User: The target is the ribosome maturation factor RimM from Clostridia: MIKDFLELGEICGTHGVRGELRVNPWCDSPEFMTKFKTLYYDGNGSCAVRVLSARPHGNIVLMKLEGVDSVEKAQSLRGRMLYIRRRDAHLPEGSWFIAELIGCEVYDADDPSKKWGTLTDVSVTGANDVWHITNDSGEYLIPAIPDVVVETDVGANRIVIRPLKGIFDDED
The starting design is a 71-residue minibinder: MRRRRRRRLITRLPPFPSAPLAYARAEVVYRRRRGQDLDRPLARVERMLERYPDDPDVRRYAARLRAAAAR
How does it sit on the target?

Advisor: Binder residues L9 to L13 run along target G94 to I98, making backbone hydrogen bonds. Nearby, binder R8 forms a salt bridge with target D28. The binder's first helix lies across target V130, L141 and P143. All structures and binding effects described here are computed rather than measured.

User: Taking that design as the reference, how does the Y30M candidate bind?

Advisor: It is predicted to bind about as well, so the reference stays. In the binder's first helix, Y30 rests against target L141. Methionine keeps that contact and adds target F168, suggesting the aromatic ring is dispensable.

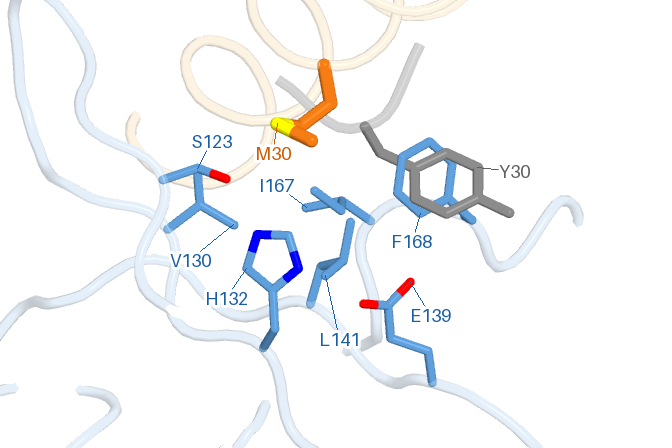
Y30M is shown with the old side chain in gray, the new one in orange and target residues, including L141 and F168, in blue. Throughout, dashed lines are the polar contacts of just the one model drawn; the discussion ignores those that don't recur across predictions.

User: Does R3S reduce the binder's affinity?

Advisor: No, predicted affinity increases, and this candidate becomes the reference. Neither residue at this loop position holds a contact with the target. Binder R51 gains a hydrogen bond to the backbone of target K165, so the benefit may be indirect.

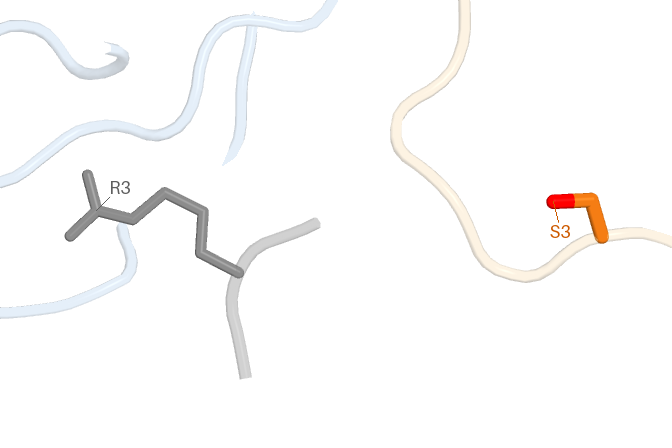
R3S is shown with the old binder overlaid on the new pose and no target residue close enough to draw.

User: If R8W were made, would binding suffer?

Advisor: Yes, it is expected to. In the binder's loop, R8 pairs with target D28 and D129. Tryptophan lies against target C27, D28 and V124 but cannot form those salt bridges, which probably explains the loss.

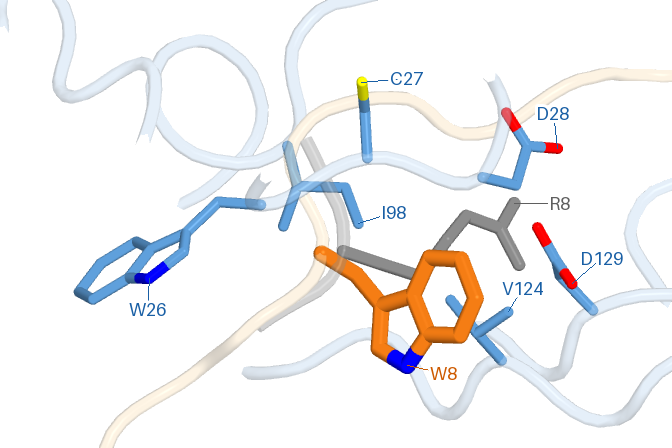
R8W is shown with target C27, D28, V124 and D129.

User: How does R8I affect the thermodynamic favorability of binding?

Advisor: It goes down in the prediction. Isoleucine moves onto a hydrophobic patch that includes target L8, F32 and F97, and its backbone bonds to target W26 and D28. However, the salt bridges disappear, and binder L9 loses target W26, C27 and F32. The new packing seems to come at its neighbor's expense.

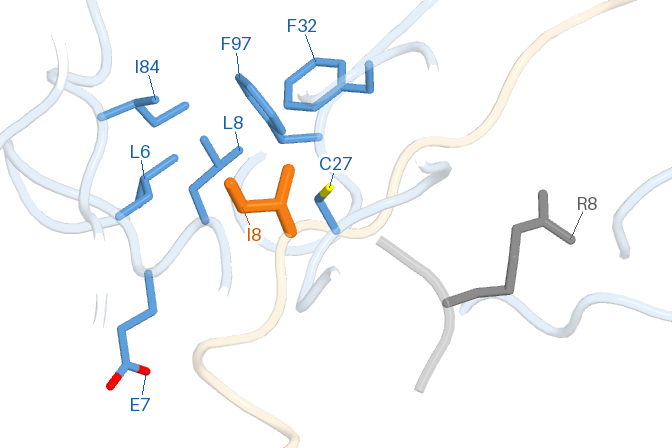
R8I is shown near target L8, F32 and F97, with the old binder overlaid on the new pose.

User: How does the R4Y candidate compare with the reference?

Advisor: It is predicted to bind more tightly, so R4Y is carried forward with R3S. Neither arginine nor tyrosine engages the target consistently from this loop position. Elsewhere, binder R44, M48 and R51 gain contacts with target I167, G166 and D169, respectively, while the first helix loses some packing. The effect may again be indirect.

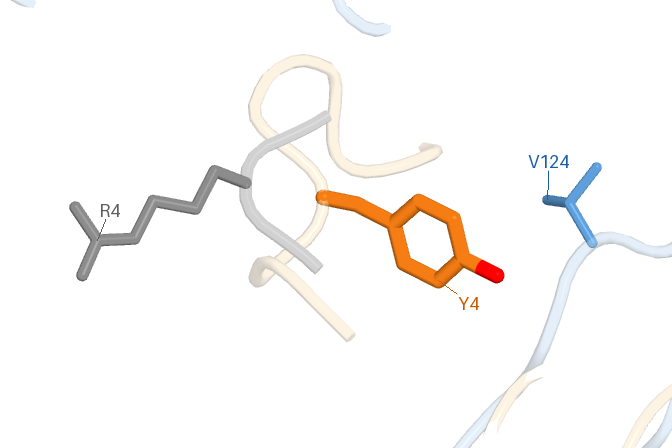
R4Y is shown with target V124.

User: Does R8M lower affinity?

Advisor: Yes, computed affinity falls sharply. The pose shifts, and methionine occupies much the same hydrophobic patch as isoleucine, again costing binder L9 contacts. Tryptophan, isoleucine and methionine all forfeit the salt bridges to target D28 and D129, which suggests that charge matters here.

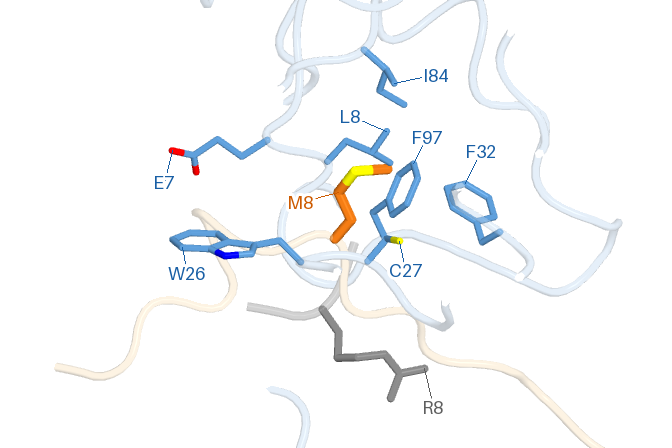
R8M is shown near target C27, F32 and F97, with the old binder overlaid on the new pose.

User: Would binding suffer with L9F?

Advisor: Yes, predicted binding suffers greatly. Just before the binder's strand, L9 nestles against target W26, C27, F32 and F97. Phenylalanine reaches target L6 and I84 and bonds to D28, but loses the backbone hydrogen bond with W26. Binder M48 and Y52 also lose packing. The ring may be too bulky to preserve the backbone alignment.

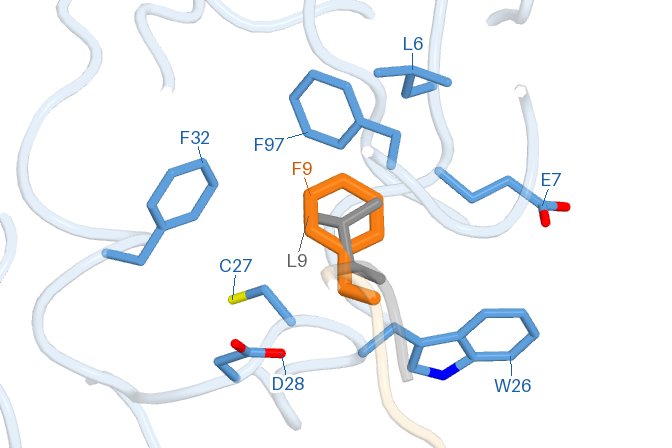
L9F is shown with target L6, W26, D28, F32 and F97.

User: What does F16G do to the favorability of binding?

Advisor: It drops steeply in the model. Binder loop residue F16 touches target I145, whereas glycine has no lasting contact, and the pose moves. Lost hydrophobic packing and a more flexible loop could both contribute.

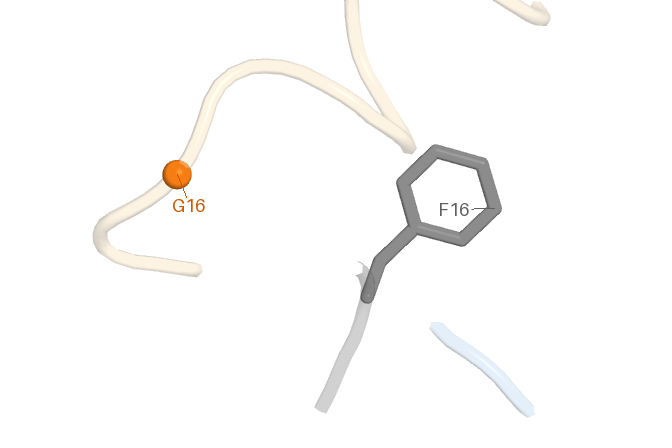
F16G is shown with the old binder overlaid on the new pose and no target residue within drawing range.

User: Describe how the Y23T candidate binds compared with the reference.

Advisor: It is predicted to bind far more weakly. From the binder's first helix, Y23 contacts target I142, P143, V148, L164 and I167 and hydrogen-bonds to the L164 backbone. Threonine is probably too short to span that surface, although this candidate cannot be placed reliably, so its contacts are unknown.

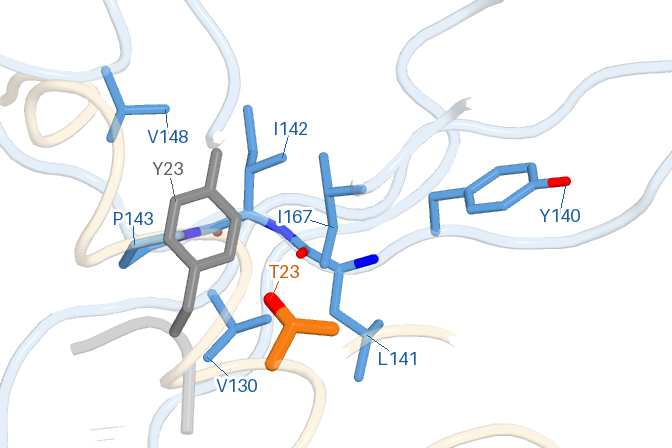
Y23T is shown overlaid on the earlier design's pose, near target I142, P143, V148 and I167.

User: Does R40K reduce affinity?

Advisor: Yes, modelled affinity decreases greatly. In the binder's second helix, R40 only grazes target S137, and lysine finds no regular partner. Packing along the first helix rearranges, but the contacts do not explain so large a loss.

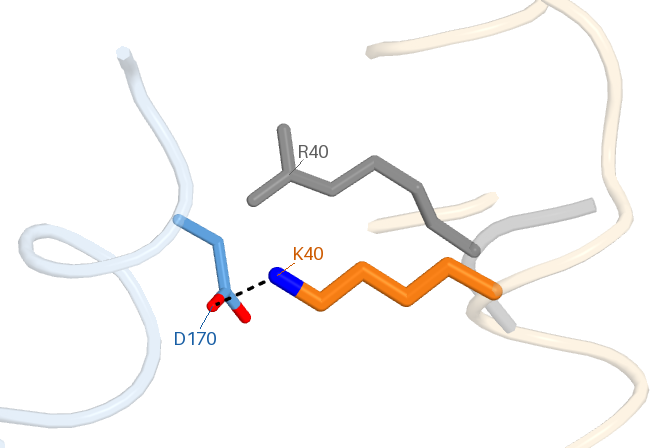
R40K is shown near target D170, with the old binder overlaid on the new pose.

User: If R7K were made, would binding suffer?

Advisor: Yes, binding is predicted to weaken. Binder loop residue R7 lies against target W26, which lysine hardly reaches. Arginine's flat, charged end may suit the aromatic ring better. The salt bridge between binder R51 and target D169 is also lost.

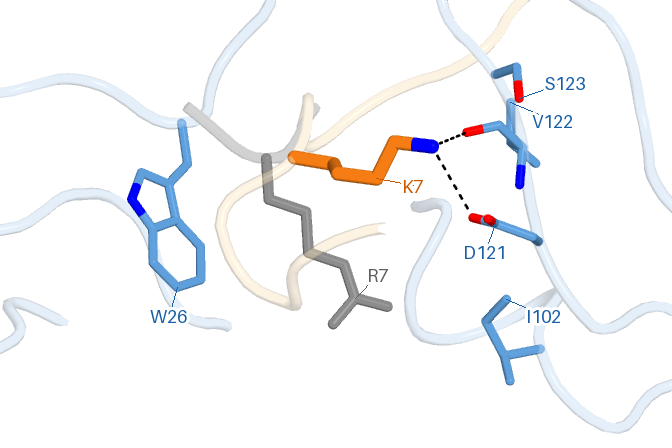
R7K is shown with target W26, I102 and V122.

User: How is the favorability of binding affected by A22V?

Advisor: It goes down a long way in the prediction. In the binder's first helix, A22 sits against target P143. Branched valine might crowd that spot or destabilize the helix, but there is no dependable bound structure to confirm either idea.

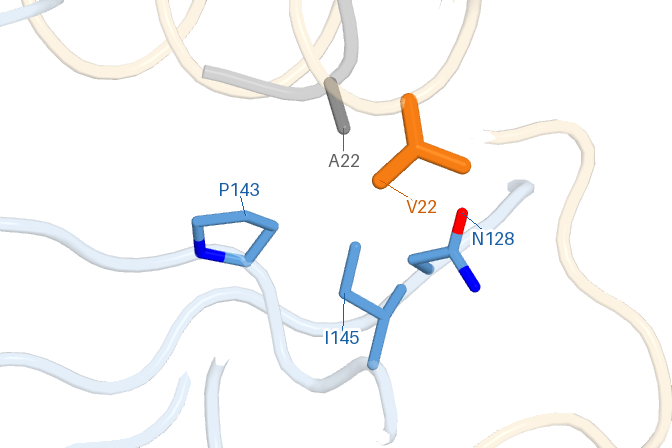
A22V is shown with target N128, P143 and I145.

User: How does the P17A candidate bind relative to the reference?

Advisor: It is expected to bind more tightly and becomes the new reference. Proline in this binder loop has no persistent target contact, while alanine meets target I145 as binder F16 leaves it. Binder P20 gains target I167 and F168, though L13 and Y23 shed some packing. Removing proline's constraint may let the loop settle differently.

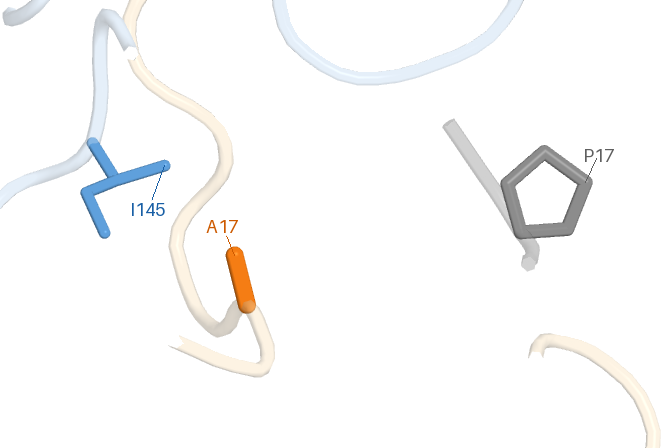
P17A is shown beside target I145, with the old binder overlaid on the new pose.

User: Does R33K reduce affinity?

Advisor: No, predicted affinity stays about level, and the substitution is not carried forward. In the binder's first helix, R33 forms salt bridges with target D121 and E139 and touches H132. Lysine keeps only the E139 pairing, which appears to suffice.

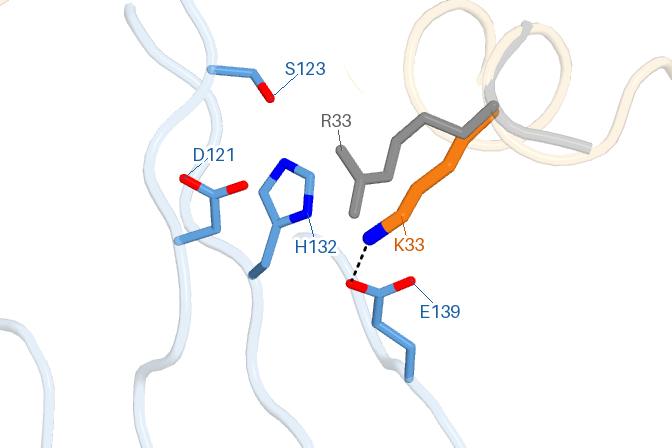
R33K is shown with target D121, H132 and E139.

User: Would V29F hurt binding?

Advisor: Yes, modelled binding suffers badly. In the binder's first helix, V29 fits against target V130 and L141. Phenylalanine lies on target V124 and T125 instead, and binder P20 loses target I167 and F168. The original site probably lacks room for the ring.

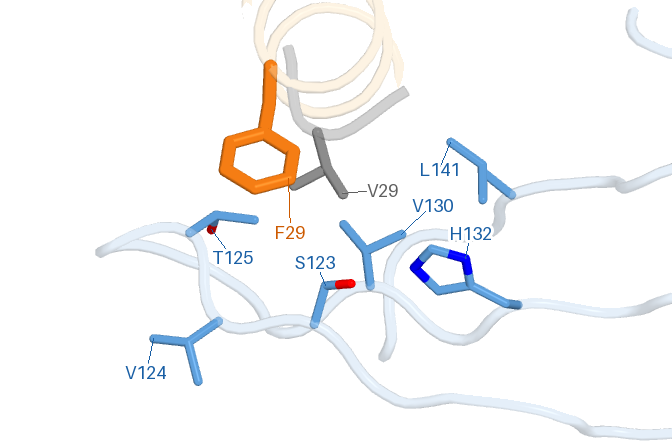
V29F is shown with target V124, T125, V130 and L141.

User: Which design is best overall?

Advisor: R3S+R4Y+P17A, which is predicted to bind far better than the starting design. Its sequence is: MRSYRRRRLITRLPPFASAPLAYARAEVVYRRRRGQDLDRPLARVERMLERYPDDPDVRRYAARLRAAAAR

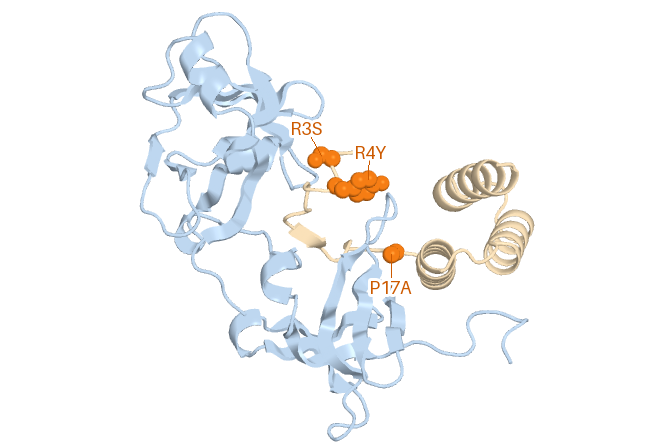
The whole final complex is shown with the target in pale blue, the binder in pale orange and the R3S+R4Y+P17A side chains as orange spheres.

User: What does this target want from a binder?

Advisor: The predictions favor an extended segment that pairs with the target's backbone, together with a helix covering its hydrophobic surface. In the binder's extended segment, they prefer arginine at position 7 beside target W26, arginine at 8 near the target's aspartates, and leucine at 9 against target F32 and F97. In the helix, they prefer a small alanine at 22, a large, hydrogen-bonding tyrosine at 23 and a compact valine at 29. Binder position 30 accepts methionine, and 33 accepts lysine.

They also favor serine at binder position 3, tyrosine at 4 and alanine at 17, although only the alanine contacts the target steadily. They argue against hydrophobic replacements at 8, extra bulk at 9, 22 or 29, glycine at 16 and threonine at 23. Even substitutions that preserve charge need care, since lysine at 7 or 40 weakens predicted binding.